The target is a MarR-family regulatory protein from Nocardiaceae.

Target sequence: MADDIVDAVDRIVQQWRAERPDVDVSPMAVIGRISRAASVLDKRTQAVLAEFGLQPGEFDLIATLRRAGSPHRLTVGQLLDSAMVTSGAVTHRLNRLTDKGLIEREIDPTNRRVVIVQLTPAGIAAVDAALPAHVANEEALLGSLNPDERAQLAGLLKRLLLDLR

Starting nanobody sequence: QVQLVESGGGLVQPGGSLRLSCAASGFNFSDDIMIWVRQAPGKGPEWIAYIGPDGIIRRDDSTKGRFTISRDNAKNTLYLQMTSLKPEDTALYYCARLRLKGEVSVYRGPGTQVTVSS

Here is the predicted structure of the unmutated complex.
């Protein structure tokens, strides 16, 4: 029954099969859906986080500091290694978070080339206020998948990501 | 204009109790997250607890069971009830207001000194 429903990726694959029957485009069925899901999920996640005054990518950074444990303090290098996102816009995000009073930055007294980032008390409160709504939204977004399907999807994506390191 | 004024600090013996107050004005107190923070000489700020507009409380584990945050929206006042005080609780205690609606902003008060000593 779900197999009878045609989505956008099915249409793309069918179009390519019609125009280039000599090319096996079946990988697009997976890659195309990963790409579309990431885009949709990012938009739906940001819509919720915006209600807490957070711009794109800001929650990921303060959440990374929060889950590192007290005193919620990482070097910029550690922050980049531990964040969910991999984008190169980190400096602008850190500047905005500093201006909001949610983080502070300092130069490592033992190594002047290293910048340390730490949550302020307000930053801790901001993460803790936003986190329940963020998780509730993620739960709703996965509503069409039962627990076993979620576990299978997570496992397959983990395998793919580990291979592509 | 936003104002936060803390009171209730002072000198207290180990094992004693204090109740700190933070009087707020110049904003809609009931809409914002209110935070207690302390800072000992030579150390960075240490959050103690916050209380949200929905009444949800979060506490740092370092003071668990001894410090209780509360708010009275009718009086625009935030409270910190401290019990079983120890010398290591000696610090400047201040409140802060975090607004997440609209433009994010943080304001803090000047603080009240708590000294726990024989």

The site centres on an alanine-rich helix face, running from target P121 to D128 and A129, with target F52, G53, K100 and G101 alongside. Numbering is sequential along each chain and follows no antibody scheme. All structures and effects on binding described here are computed by a model, and none is measured.

The first design applies I35L, Y50F and L98S to the starting nanobody and ranks far worse. In the parent, binder I35 lies against target P121, A122 and A125, binder Y50 against target A125 and D128, and binder L98 against target A122, A125 and A126. The variant cannot be placed reliably. All three substitutions alter how the helix is covered, so none can be blamed alone.

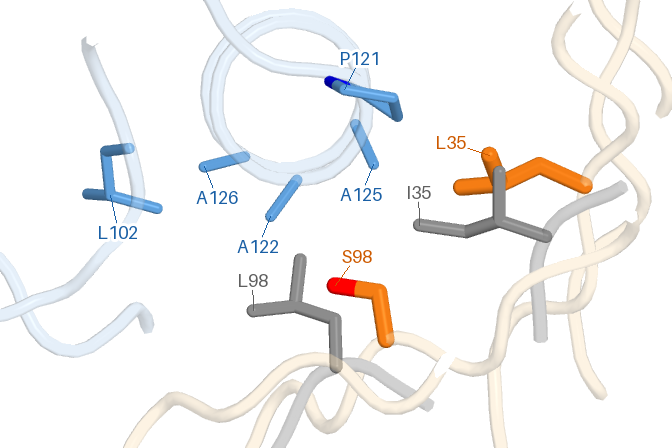
L98S and I35L near target P121, A122, A125 and A126, with old side chains in gray, new ones in orange and target residues in blue. Dashes in these pictures mark polar contacts in a single prediction; the description keeps to bonds found in a majority of the models.

S105H, in CDR3, underperforms the starting nanobody in silico. The serine has no stable contact with the target, and the histidine variant has no dependable pose, so contacts do not explain the loss.

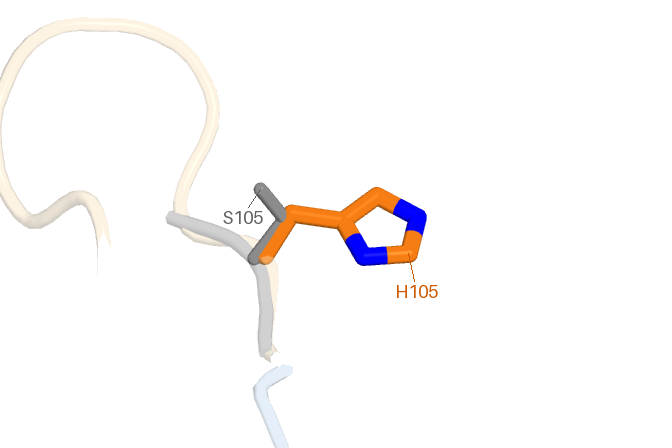
S105H, with no target residue close enough to draw.

Together, M34S, K101R and G102R rank better, and this design becomes the parent. None of the old residues holds a steady contact, nor does the new S34. In CDR3, R101 now makes a backbone-to-backbone hydrogen bond with target G53, while binder R102 grazes target E51 and G53. A better-seated loop may be the reason, though no substitution is tested alone.

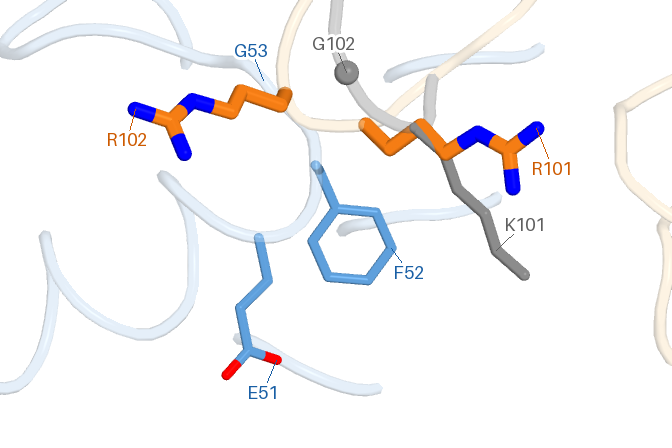
K101R and G102R beside target E51, F52 and G53.

With L100Y, the design ranks far worse than its new parent. The CDR3 leucine rests on target F52 and A126. Tyrosine keeps F52 and gains a backbone hydrogen bond to target G53, but loses A126, while binder R101 loses its own bond to G53. Contacts also shift along the helix, suggesting that the ring fits only by displacing the binder.

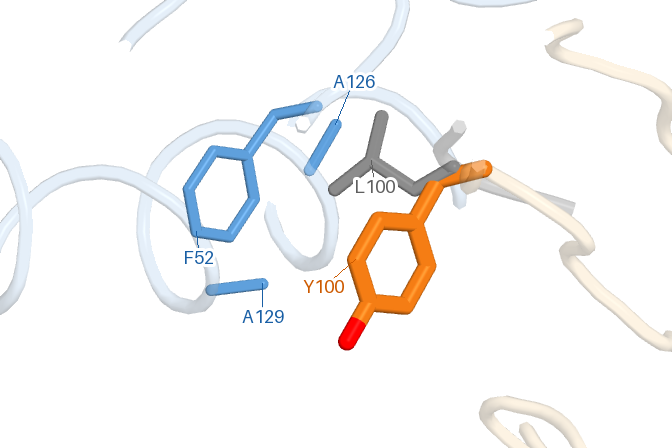
L100Y with target F52, A126 and A129.

R101Q ranks about level with the parent and is not kept. Arginine's backbone bond to target G53 gives way to light contact with target E51 and F52, and binder Y50 gains a hydrogen bond to target D128. These changes may offset each other.

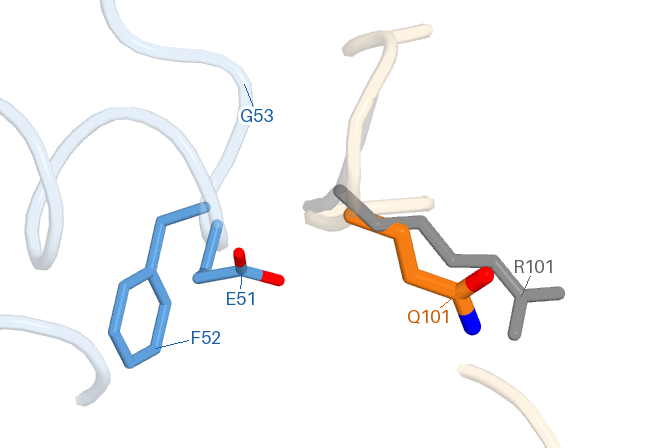
R101Q next to target E51, F52 and G53.

The CDR2 substitution G52L outperforms the parent in silico and is carried forward. Glycine has no lasting contact, whereas leucine just reaches target A129. Binder Y50 gains the hydrogen bond to target D128, and binder R101 loses its bond to target G53. The same exchange brings no gain with R101Q, so the added nonpolar surface near the helix plausibly contributes.

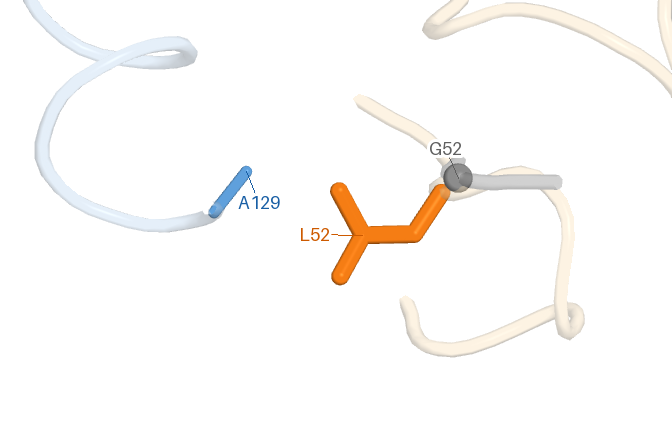
G52L and target A129.

A design combining L98W, V104Y and V106N ranks far worse. In the parent's CDR3, L98 covers the target's helix alanines, V104 meets target G53, K100 and L102, and V106 meets target G101 and A122. No reliable pose emerges for the variant. Large rings could crowd this close fit and asparagine could bury a polar group, but the effects cannot be separated.

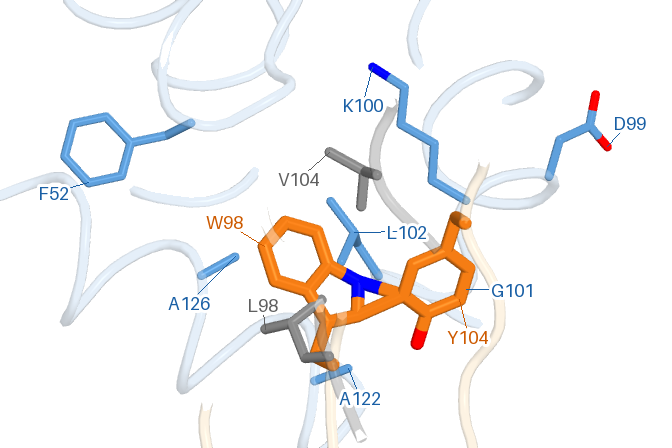
V104Y and L98W among target F52, K100, G101, L102, A122 and A126.

E103S leaves the ranking essentially unchanged, so the parent stays. The glutamate has no steady contact, while serine brushes target F52 and G53. Neighbouring binder R102 gains a salt bridge and a backbone hydrogen bond with target E51. Such polar contacts may add little where water competes for them.

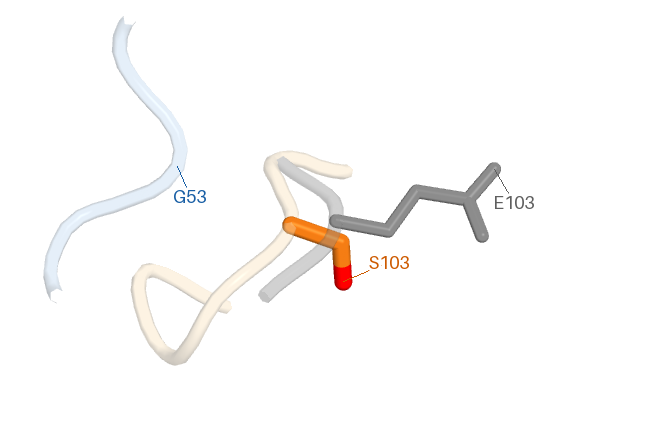
E103S beside target G53.

The combination of R58Q, V104I and V106L ranks worse. Binder position 58 loses its faint contact with target D128. Isoleucine at 104 keeps target G53 and K100 but loses L102, and leucine at 106 keeps target A122 but loses G101. Binder I35 and L98 also give up some helix contact, although binder R101 regains its backbone bond. The larger side chains may hold the surfaces apart.

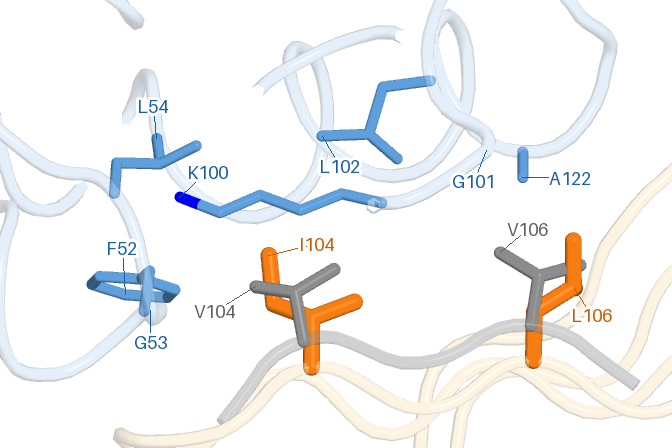
V104I and V106L with target G53, K100, G101, L102 and A122.

On its own, R58G ranks better and joins the parent. Glycine gives up arginine's marginal contact with target D128, but binder L52 now settles against target A129, and binder R101 recovers its backbone bond to target G53. The benefit seems indirect: removing a long side chain may let CDR2 sit more closely on the helix.

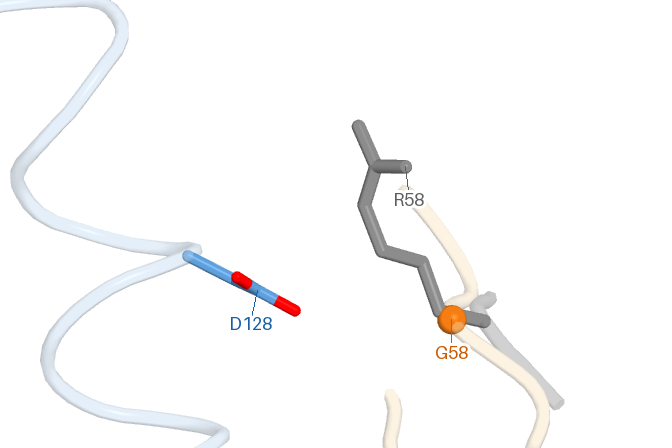
R58G near target D128.

Y50L underperforms this parent by a wide margin in silico. The tyrosine lies on target A125 and D128 and hydrogen-bonds to the aspartate, whereas the leucine variant has no trustworthy placement. Leucine offers neither a flat ring nor a hydroxyl, and either loss could matter.

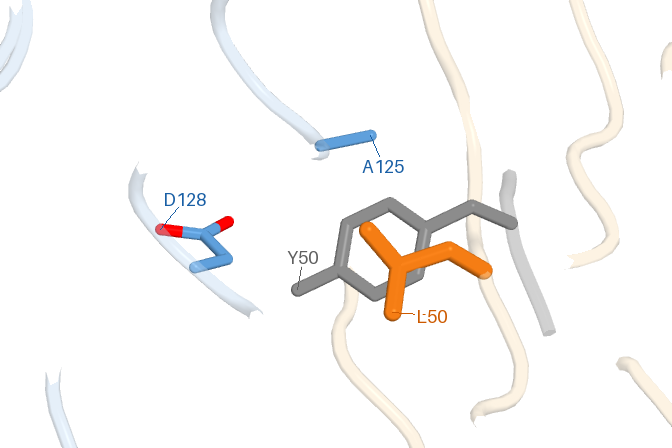
Y50L with target A125 and D128.

With L98F, the design ranks far worse. Leucine fits against target A122, A125 and A126, and with phenylalanine the model finds no convincing complex. Both residues are hydrophobic, so the likely problem is shape: a rigid ring may not fit where the helix comes so close.

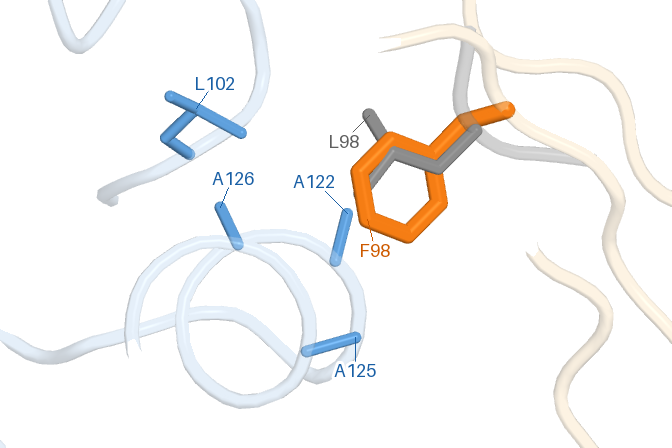
L98F among target L102, A122, A125 and A126.

R102S ranks about the same as the parent and is not adopted. Arginine and serine each only skim target G53, which suggests that this CDR3 position needs neither length nor positive charge.

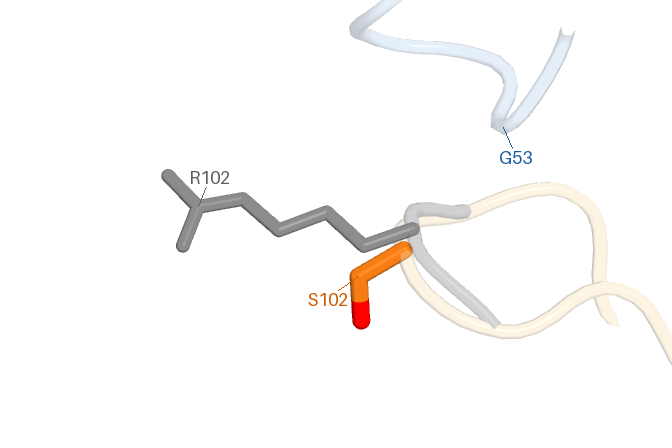
R102S beside target G53.

Made together, L52Y, L98M and V104Q rank far worse. In the parent, these positions contact target A129, the central helix alanines, and target G53, K100 and L102, respectively. The variant's pose is uncertain. Each substitution replaces a branched aliphatic side chain with something bulkier, more flexible or more polar, and any of them could be responsible.

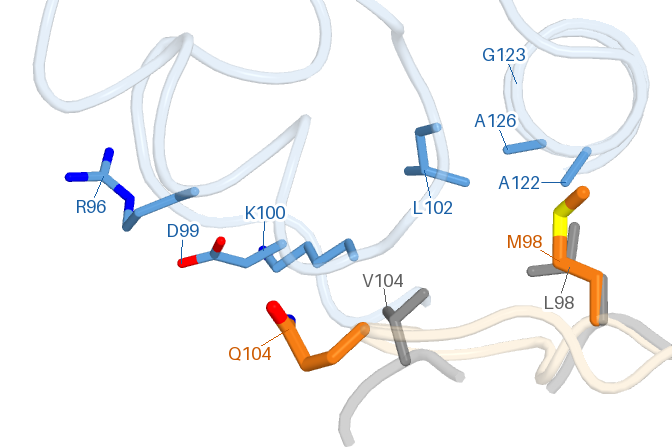
L98M and V104Q, with the variant laid onto the parent's pose, near target K100, L102, A122 and A126.

L100V heavily underperforms the parent in silico. Valine retains leucine's contact with target F52 but no longer reaches target A126, and the backbone bond to target G53 moves from binder R101 to V100. Tyrosine shows the same pattern, so leucine appears to have the particular shape needed to bridge F52 and A126.

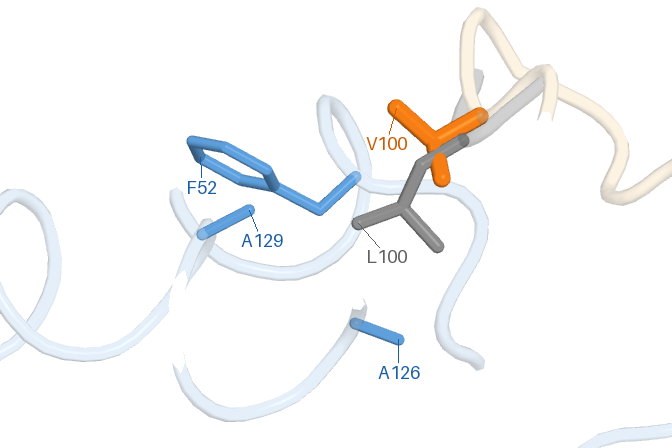
L100V with target F52, A126 and A129.

I33W, in CDR1, ranks far worse. Isoleucine makes only glancing contact with target A125 and A129, and the tryptophan variant cannot be positioned with confidence. Light contact need not mean spare room, and the indole probably crowds the helix or nearby binder residues.

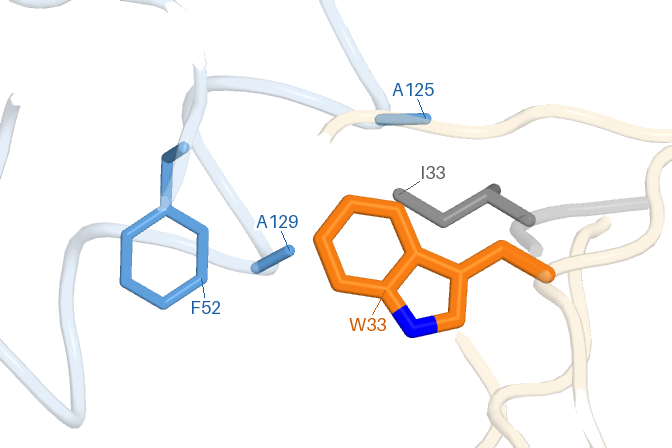
I33W near target F52, A125 and A129.

The best design overall carries M34S, G52L, R58G, K101R and G102R. It ranks far better than the starting nanobody, and its interface is predicted with confidence.

Final sequence: QVQLVESGGGLVQPGGSLRLSCAASGFNFSDDISIWVRQAPGKGPEWIAYILPDGIIGRDDSTKGRFTISRDNAKNTLYLQMTSLKPEDTALYYCARLRLRREVSVYRGPGTQVTVSS

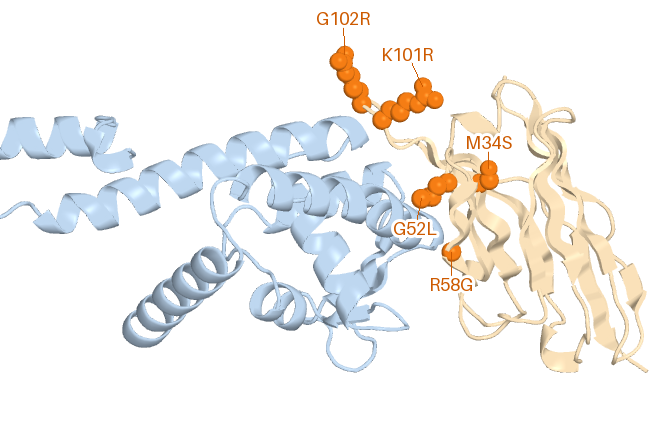
The whole final complex, with the target in pale blue, the binder in pale orange and side chains that differ from the start as orange spheres.

For this target, the predictions favor a closely fitted nonpolar surface over the alanine-rich helix. Binder I35, V37, P45 and W47 gather around target P121. Leucine is preferred at binder position 98, over target A122, A125 and A126, and at position 100, between target F52 and A126. Tyrosine at binder position 50 combines packing with a hydrogen bond to target D128, while leucine at 52, with glycine at 58, extends the coverage to target A129. Compact valines appear to suit binder positions 104 and 106, although these are varied only in combinations.

The CDR3 stretch from 101 to 103 is more tolerant: it can meet target G53 through its backbone, and an added salt bridge to target E51 brings no clear predicted gain. The predictions disfavor aromatic rings at binder positions 33, 98 and 100, shortening L100, replacing Y50 with leucine, and histidine at 105.